# Substitutions in a minibinder against a Shewanella nuclease domain protein

The target is a PD-(D/E)XK nuclease domain-containing protein from Shewanella.

Target sequence: MNQESLFEDLPEVDSGKYEASMLSNQKFCDQVEQSLVALGFREVQGVPSQNEFLKSAPYTDMYGGIRKAAFLVQHQTLGAVRIEAHKQEQSGSVDQKFPFFLESLRLAPEHNLVILLGGKGYKQKAFDWIKTAARNTQDKQIKVFSDLDEFISFFVSK

Starting binder sequence: SYGGLSEAQVQQILALFEANKNGEPGAEEATMRLLARAYDDPELQAAVLALLREFVRQYRARNQ

Predicted complex (target, then binder):
């Protein structure tokens, strides 16, 4: 093995931890949902109208397949807002997927896009990178929040 | 030009994205190792994002 492994001296990621993080992420999504309900949004099972939201909202990813965002929300000022929600409690592989999350989300049809990052397992440099990359995306308004209260304040201030 | 990456490294990354998209054995782990290496290197991270976008552009062009 001598040249087909790109940058092979880096730490390997334990793929088995994804199943545990999926359960933790569901709890995080429940917290976000409760916040939306507290703000007066109501869950629906189809395309949301004013002050409604759809959970597990499908969209076409960067490869033409189906991806589901945690929420699609019809906000009275922002219009349709697509929200990805990702939680990592301990060091793991989620922050390593940030470029893929960002690119797939950028290609969603909505102009206003949100990435909610829960837990304390994200490395600061990865977090700083995705905030900067999102801000530098010129064809969309992509906001990244690591604090649910900051997201709520943003939603209310609009 | 992509963040000081050689032409060979650019082709290796594009080929890795193709293998990962196709679900080839080991491709996901190799992709994650690349991204982990870029973790503390903003130029490499920017280059990897630019290459991902180029890969997606090429993929979409051939699947129109």
């Amino acid at each position: 093995m001598n040249q087909e492994s790109l940058f092979e001296d880096l730490p390997e990621v334990d793929s088995g931890k994804y199943e545990a993080s999926m359960l933790s992420n569901q709890k995080f999504c429940d917290q976000v949902e409760q916040s939306l309900v507290a703000l007066g949004f109501r869950e629906v099972q189809g395309v949301p109208s004013q002050n409604e939201f759809l959970k597990s909202a499908p969209y076409t990813d960067m490869y033409g397949g189906i991806r589901k965002a945690a929420f699609l929300v019809q906000h009275q000022t922002l219009g349709a807002v697509r929200i990805e929600a990702h939680k990592q409690e301990q060091s793991g592989s989620v922050d390593q997927k940030f470029p893929f999350f960002l690119e797939s989300l950028r290609l969603a049809p909505e102009h206003n896009l949100v990435i909610l990052l829960g837990g304390k397992g994200y490395k600061q440099k990865a977090f700083d990178w995705i905030k900067t990359a999102a801000r530098n995306t010129q064809d969309k308004q992509i906001k990244v929040f690591s604090d649910l209260d900051e997201f709520i304040s943003f939603f209310v201030s609009k | 030009s992509y963040g000081g990456l050689s032409e060979a490294q650019v082709q290796q990354i594009l080929a890795l994205f193709e293998a990962n998209k196709n679900g080839e054995p080991g491709a996901e782990e190799a992709t994650m190792r690349l991204l982990a290496r870029a973790y503390d290197d903003p130029e490499l991270q920017a280059a990897v994002l630019a290459l991902l976008r180029e890969f997606v552009r090429q993929y979409r062009a051939r699947n129109q």

Every structure and binding outcome described here comes from prediction rather than measurement.

## Glu28→Ser and Tyr39→Leu

In the binder's second helix, Glu28 grazes target Lys97, while Tyr39 rests against target Asp95 and Ala126. Our model estimates that substituting serine and leucine diminishes binding. The candidate cannot be placed reliably, so neither substitution can be singled out. The starting sequence remains the working design.

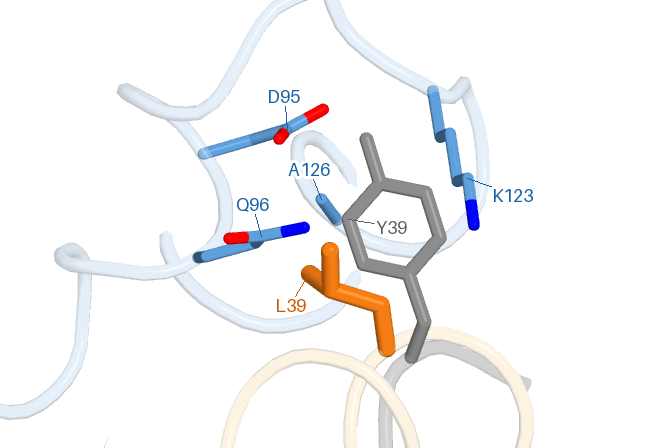
Tyr39→Leu is shown with the old side chain in gray, the new one in orange, and target Asp95, Gln96, Lys123 and Ala126 in blue. Here and below, any dashes link polar atoms that lie close in one sampled model; some don't hold up in repeat predictions, and the text doesn't count them.

## Leu34→Tyr and Arg37→Ile

Binder Leu34 and Arg37, also in the second helix, both meet target Leu10, the leucine only marginally. The variant carrying tyrosine and isoleucine probably binds less strongly, according to the model, and is set aside. Its position on the target is too uncertain for contacts to explain the decline.

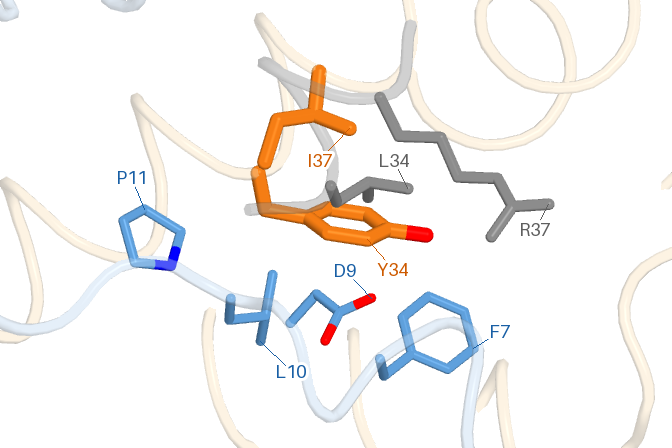
Arg37→Ile and Leu34→Tyr appear beside target Phe7, Asp9, Leu10 and Pro11.

## Ile13→Leu and Gln45→Leu

Ile13 in the binder's first helix brushes target Leu6, and Gln45 in the third lies against target Trp129. With leucine at both positions, the candidate is predicted to be a poorer binder than the working design. No dependable arrangement emerges to show why, and neither substitution is kept.

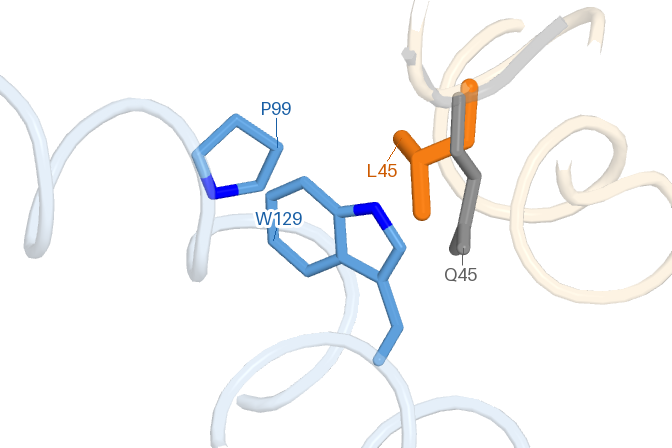
Gln45→Leu is overlaid on the working design's pose, near target Pro99 and Trp129.

## Lys21→Val and Leu49→Val

Valine replaces both Lys21, a first-helix contact with target Tyr63, and Leu49, a third-helix contact with target Trp129. Predicted affinity is sharply down, and the pair is dropped. Shorter side chains might fall short of these aromatic rings, but the complex is poorly defined and the loss cannot be assigned to either position.

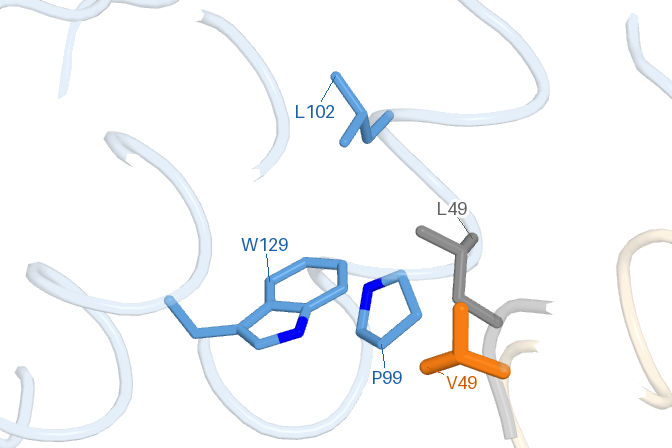
Leu49→Val is drawn with target Pro99, Leu102 and Trp129.

## Phe55→His

Phe55, in the binder's third helix, sits against target Tyr63. Our model estimates that histidine here boosts binding greatly, and this candidate becomes the working design.

His55 preserves the packing and adds a hydrogen bond to target Tyr63. The binder also shifts: its Tyr39 gains a hydrogen bond to target Ser91, and its Leu49 takes over from Leu52 in touching target Pro99. Histidine plausibly suits a tyrosine partner because it offers both a flat ring and polar nitrogens, although the repositioning may contribute too.

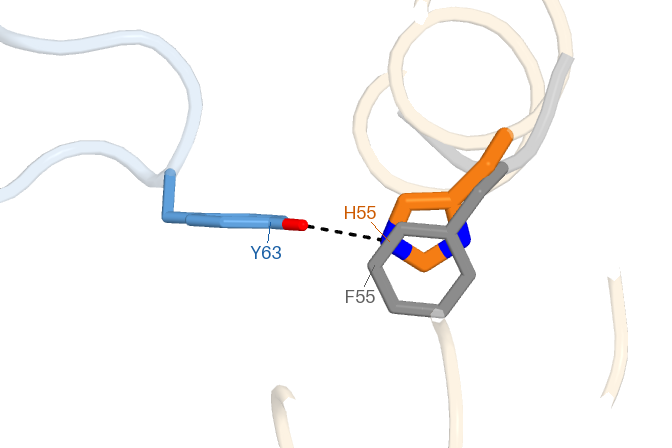
Phe55→His is shown next to target Tyr63.

## Thr31→Ile and Leu52→Trp

Binder Thr31 and Leu52 meet target Phe100 from the second and third helices, and Leu52 also touches target Glu103. The isoleucine and tryptophan variant is expected to bind far less strongly and is discarded. Crowding around target Phe100 is a possible cause, though there is no trustworthy structure in which to check it.

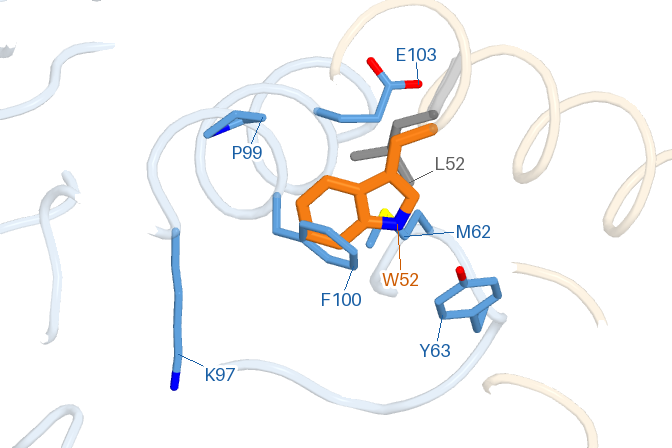
Leu52→Trp is superimposed on the working design's pose, among target Met62, Tyr63, Pro99, Phe100 and Glu103.

## Val56→Met

Val56 in the binder's third helix contacts target Met62. Methionine at this position gives a much poorer predicted binder than the working design, so valine stays.

Met56 reaches both Met62 and Tyr63 of the target, but the binder moves. Its second helix gains contacts with target Ser93 and Gln96, while its Phe17 and Thr31 leave target Phe100. The longer side chain seems to gain local contact at the expense of hydrophobic packing elsewhere.

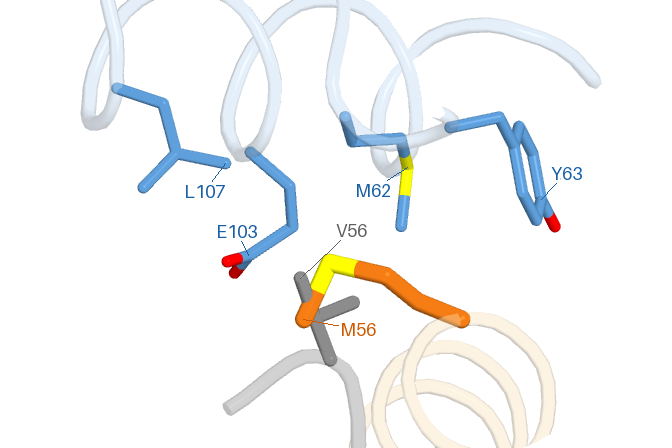
Val56→Met appears with target Met62, Tyr63, Glu103 and Leu107.

## Val56→Leu

The same binder valine, resting on target Met62, now becomes leucine. Computed affinity falls steeply, and the working design is unchanged.

Leu56 touches target Met62, Tyr63 and Glu103, and the binder again shifts. Its Tyr39 trades hydrogen bonds with target Ser91 and Asp95 for one to the Asp95 backbone, and its Leu49 leaves target Pro99. Together with methionine, this suggests that position 56 needs a compact side chain to leave the wider interface undisturbed.

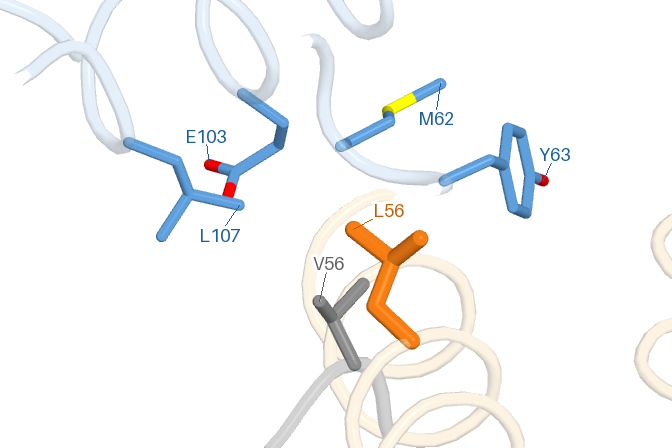
Val56→Leu is drawn beside target Met62, Tyr63, Glu103 and Leu107.

## Leu49→Gln and Leu52→Phe

Binder Leu49 lies against target Pro99 and Trp129, and binder Leu52 against target Phe100 and Glu103. Our model estimates that glutamine and phenylalanine together diminish binding severely, and neither is retained.

In the shifted complex, Gln49 keeps only target Trp129, Phe52 adds target Met62, and binder Tyr39 rearranges its hydrogen bonds. A polar amide on a hydrophobic patch, extra bulk at position 52, or both could be responsible.

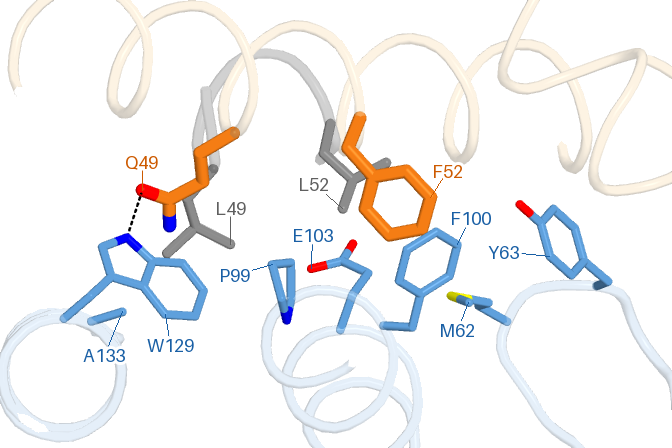
Leu52→Phe and Leu49→Gln are shown among target Met62, Pro99, Phe100, Glu103 and Trp129.

## Leu52→Phe and Arg53→Asn

Binder Leu52 touches target Phe100 and Glu103. Its neighbor Arg53 forms a salt bridge with target Glu103 and a hydrogen bond with target Thr137, while lying near the like charge of target Arg106. The variant with phenylalanine and asparagine is predicted to bind much less strongly and is not kept.

Its placement is unresolved. Asparagine cannot supply the salt bridge, but every candidate with an aromatic residue at position 52 has also fared badly, so either substitution may matter.

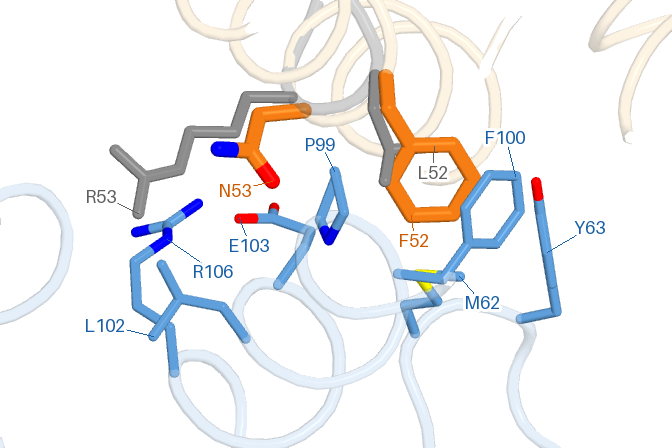
Leu52→Phe and Arg53→Asn are laid onto the working design's pose, near target Met62, Phe100, Glu103 and Arg106.

## Tyr59→Arg

Tyr59, late in the binder's third helix, leans on target Tyr63. With arginine here, the modelled candidate is likely a far poorer binder than the working design, which keeps tyrosine. No reliable complex is obtained, but a flexible, charged side chain presumably makes a poor replacement for packing between rings.

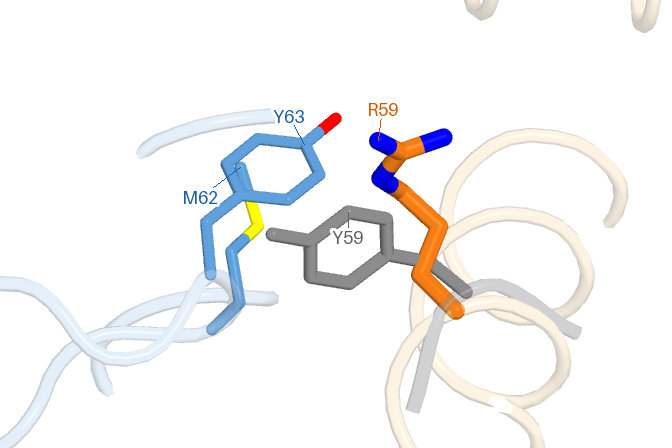
Tyr59→Arg is overlaid on the working design's pose beside target Met62 and Tyr63.

## Tyr39→Trp

Binder Tyr39 now hydrogen-bonds to target Ser91 and Asp95 and fits against target Asp95, Gln96, Lys123 and Ala126. With tryptophan in its place, predicted affinity is essentially flat, and the substitution is not adopted.

Trp39 lacks those hydrogen bonds and instead covers target Pro99, Ala126 and Trp129, while nearby binder residues pick up target Gln96. The new packing may offset the lost polar interactions.

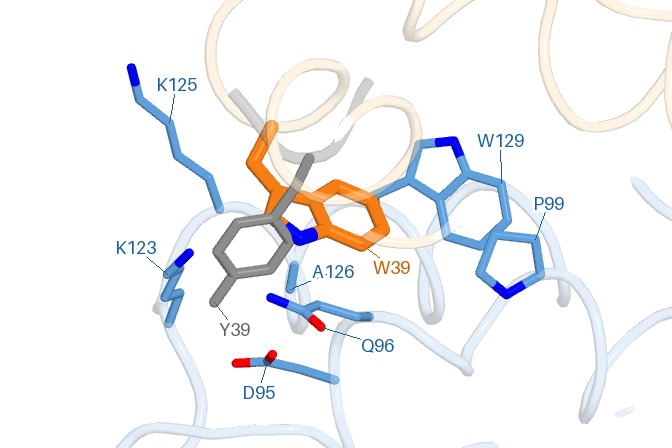
Tyr39→Trp appears among target Asp95, Gln96, Pro99, Lys123, Ala126 and Trp129.

## Gln45→Met and Leu49→Val

Binder Gln45 and Leu49, a helical turn apart, both contact target Trp129, and Leu49 also meets target Pro99. Our model estimates that methionine and valine together boost binding, and both enter the working design.

Met45 spans target Pro99 and Trp129, whereas Val49 only skims the tryptophan. As the binder shifts, its Gln12 and Leu16 reach target Gln3 and Phe7, and its Glu28 forms a salt bridge with target Lys97, although its Tyr39 loses its earlier hydrogen bonds. Flexible, nonpolar methionine may take over the patch that the smaller valine vacates, but neither effect is isolated. Leu49→Val also occurs in the unfavorable pairing with Lys21→Val, which shows how little a pair reveals about one member.

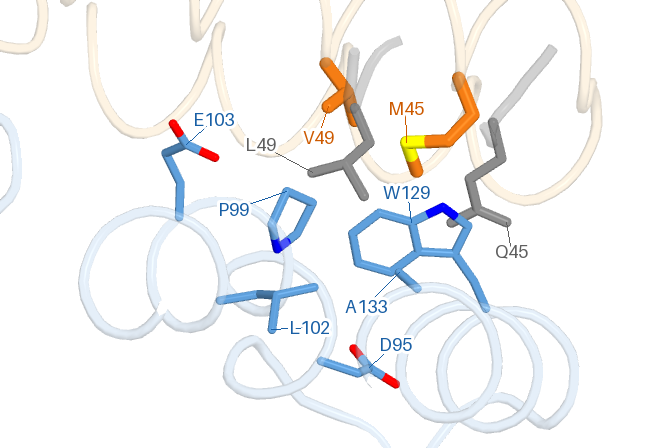
Leu49→Val and Gln45→Met are drawn with target Pro99, Leu102, Trp129 and Ala133.

## Tyr59→Phe

This substitution removes the hydroxyl from binder Tyr59, which still rests on target Tyr63. The variant probably binds about as strongly in the model, and tyrosine is retained. Phe59 keeps the same contact. Read alongside the arginine candidate, this suggests that the ring matters and the hydroxyl adds little.

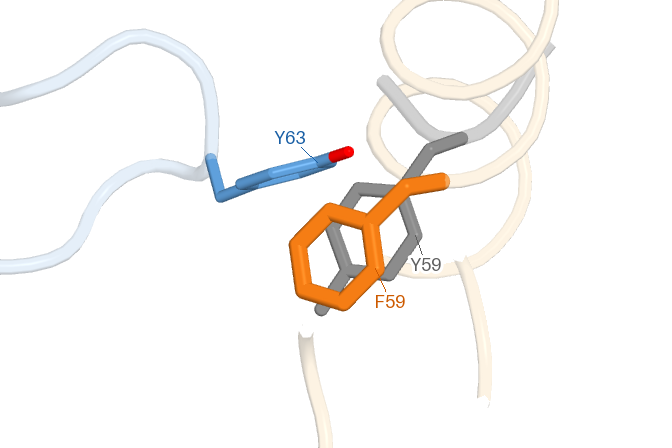
Tyr59→Phe is shown against target Tyr63.

## Leu34→Ile and Leu35→Lys

In the binder's second helix, Leu34 now contacts target Leu6, and Leu35 covers target Pro99 and Phe100. Isoleucine and lysine here yield a far poorer predicted binder than the working design and are rejected.

Ile34 meets target Phe7 and Leu10, while Lys35 abandons the hydrophobic patch for target Gln96. Binder Phe17 and Thr31 also lose target Phe100, and a new salt bridge between binder Arg33 and target Glu12 evidently does not compensate. Charge beside a nonpolar surface is a plausible cause, though isoleucine may share responsibility.

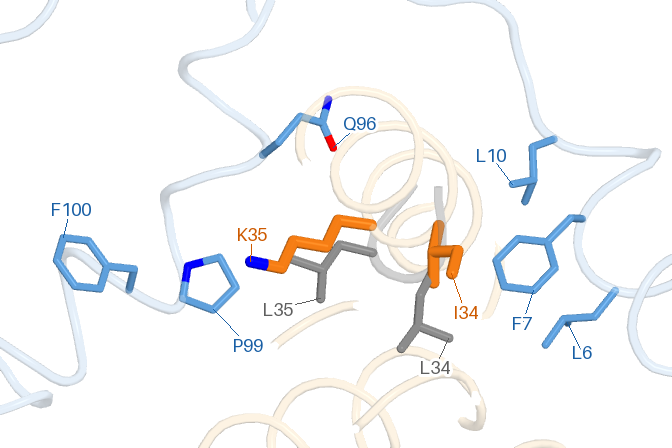
Leu35→Lys and Leu34→Ile appear with target Leu6, Phe7, Leu10, Gln96, Pro99 and Phe100.

## Ala30→Leu

Ala30 in the binder's second helix scarcely reaches target Phe7. Computed affinity stays roughly level with leucine, so the working design keeps alanine.

Leu30 settles against target Phe7, and binder Arg33 gains hydrogen bonds to the target backbone at Leu10 and Pro11, while binder Arg37 loses target Leu6. The added contacts bring no evident benefit, perhaps because this end of the target contributes little.

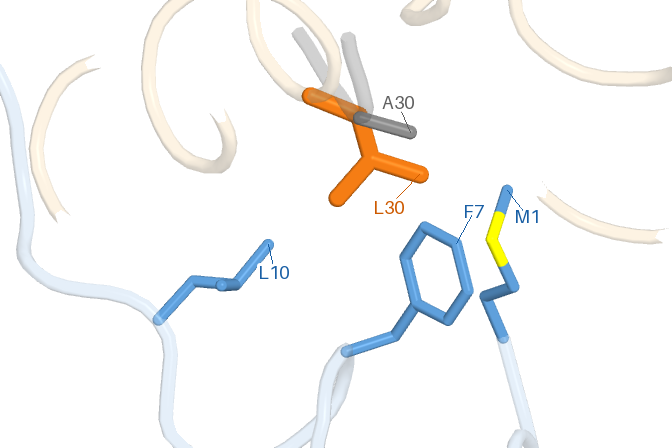
Ala30→Leu is drawn near target Met1, Phe7 and Leu10.

## Tyr39→Ala

In the working design, Tyr39 hydrogen-bonds to the backbone of target Asp95 and nestles among target Asp95, Lys125, Ala126 and Trp129. The alanine variant is expected to bind far less strongly and is not carried forward.

Ala39 makes only glancing contact with target Lys125 and Ala126. The salt bridges from binder Glu28 to target Lys97 and from binder Asp40 to target Lys125 also disappear. Since tryptophan is tolerated in an earlier working design, a large aromatic side chain appears to anchor this region.

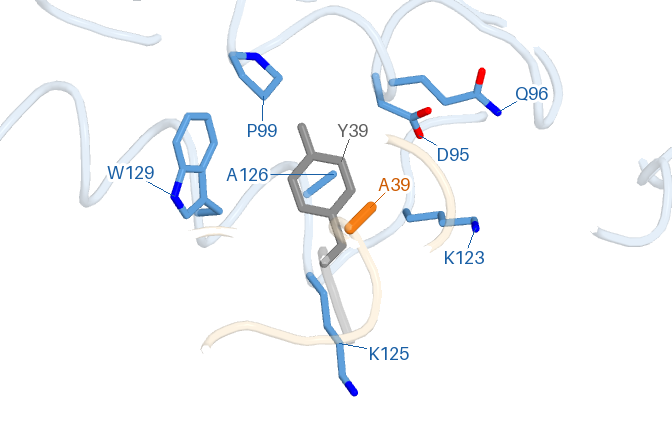
Tyr39→Ala is shown among target Asp95, Lys125, Ala126 and Trp129.

## Leu35→Val

Binder Leu35, lying over target Pro99 and Phe100, is shortened to valine. Predicted affinity is up, and this candidate becomes the working design.

Val35 keeps target Pro99 and exchanges target Phe100 for Gln96, while binder Gln12 and Leu52 lose target Gln3 and Met62, respectively. A smaller side chain that remains nonpolar may seat the second helix more comfortably, but the contacts alone do not explain the gain.

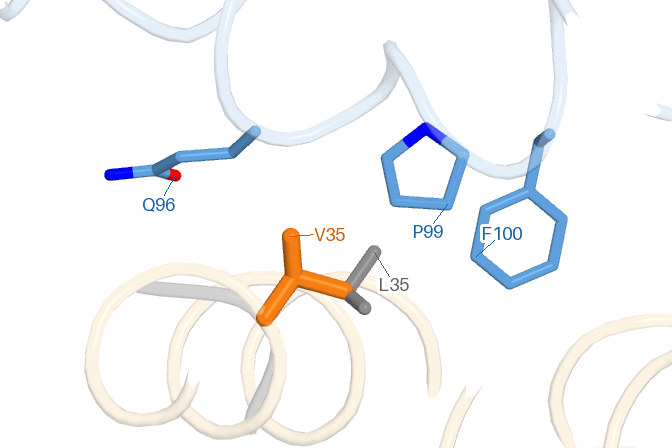
Leu35→Val appears beside target Gln96, Pro99 and Phe100.

## Asn20→Phe and Met32→Asn

Asn20 in the binder's first helix just reaches target Phe100, and Met32 in the second lies along target Ser93, Gln96 and Lys97. Our model estimates that phenylalanine and asparagine leave binding about unchanged, and they are not adopted.

Phe20 contacts target Lys97 and Phe100. Asn32 keeps target Gln96 and hydrogen-bonds to target Lys97, but loses target Ser93. Gains and losses may cancel, or both substitutions may be nearly neutral.

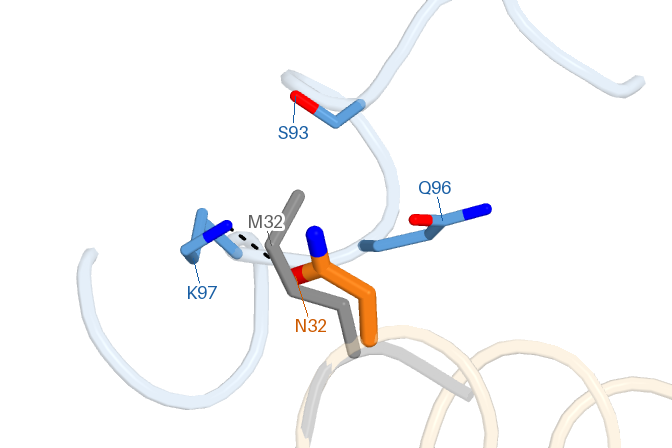
Met32→Asn is drawn with target Ser93, Gln96 and Lys97.

## The resulting design and the target's preferences

The best design overall carries Leu35→Val, Gln45→Met, Leu49→Val and Phe55→His. It is predicted to bind far better than the starting sequence, and its interface is modelled with confidence.

Final binder sequence: SYGGLSEAQVQQILALFEANKNGEPGAEEATMRLVARAYDDPELMAAVVALLREHVRQYRARNQ

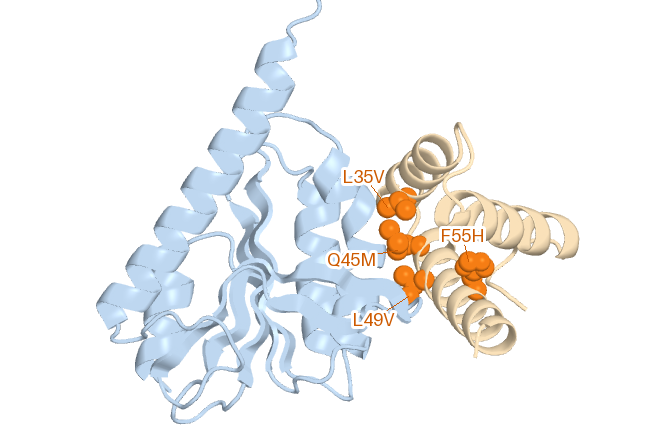
The whole final complex shows the target in pale blue and the binder in pale orange, with side chains that differ from the start as orange spheres.

Around target Tyr63 and Met62, the predictions favor a hydrogen-bonding histidine at binder position 55, a compact valine at 56 and an aromatic ring at 59. Across target Pro99 and Trp129, they favor a small nonpolar residue at binder position 35 and the pairing of Met45 with Val49. Nearby, binder position 39 calls for a large aromatic side chain, while binder Phe17, Thr31 and Leu52 cover target Phe100.

Salt bridges accompany this packing in the model: binder Glu28 pairs with target Lys97, binder Asp40 with target Lys123 and Lys125, and binder Arg53 with target Glu103. None is tested in isolation.

The predictions argue against longer side chains at binder position 56, alanine at 39 and arginine at 59. Aromatic bulk at 52 and lysine at 35 also look unfavorable, although that evidence comes only from paired substitutions. Overall, they favor side chains sized to preserve packing across the whole site over larger ones that merely add local contacts.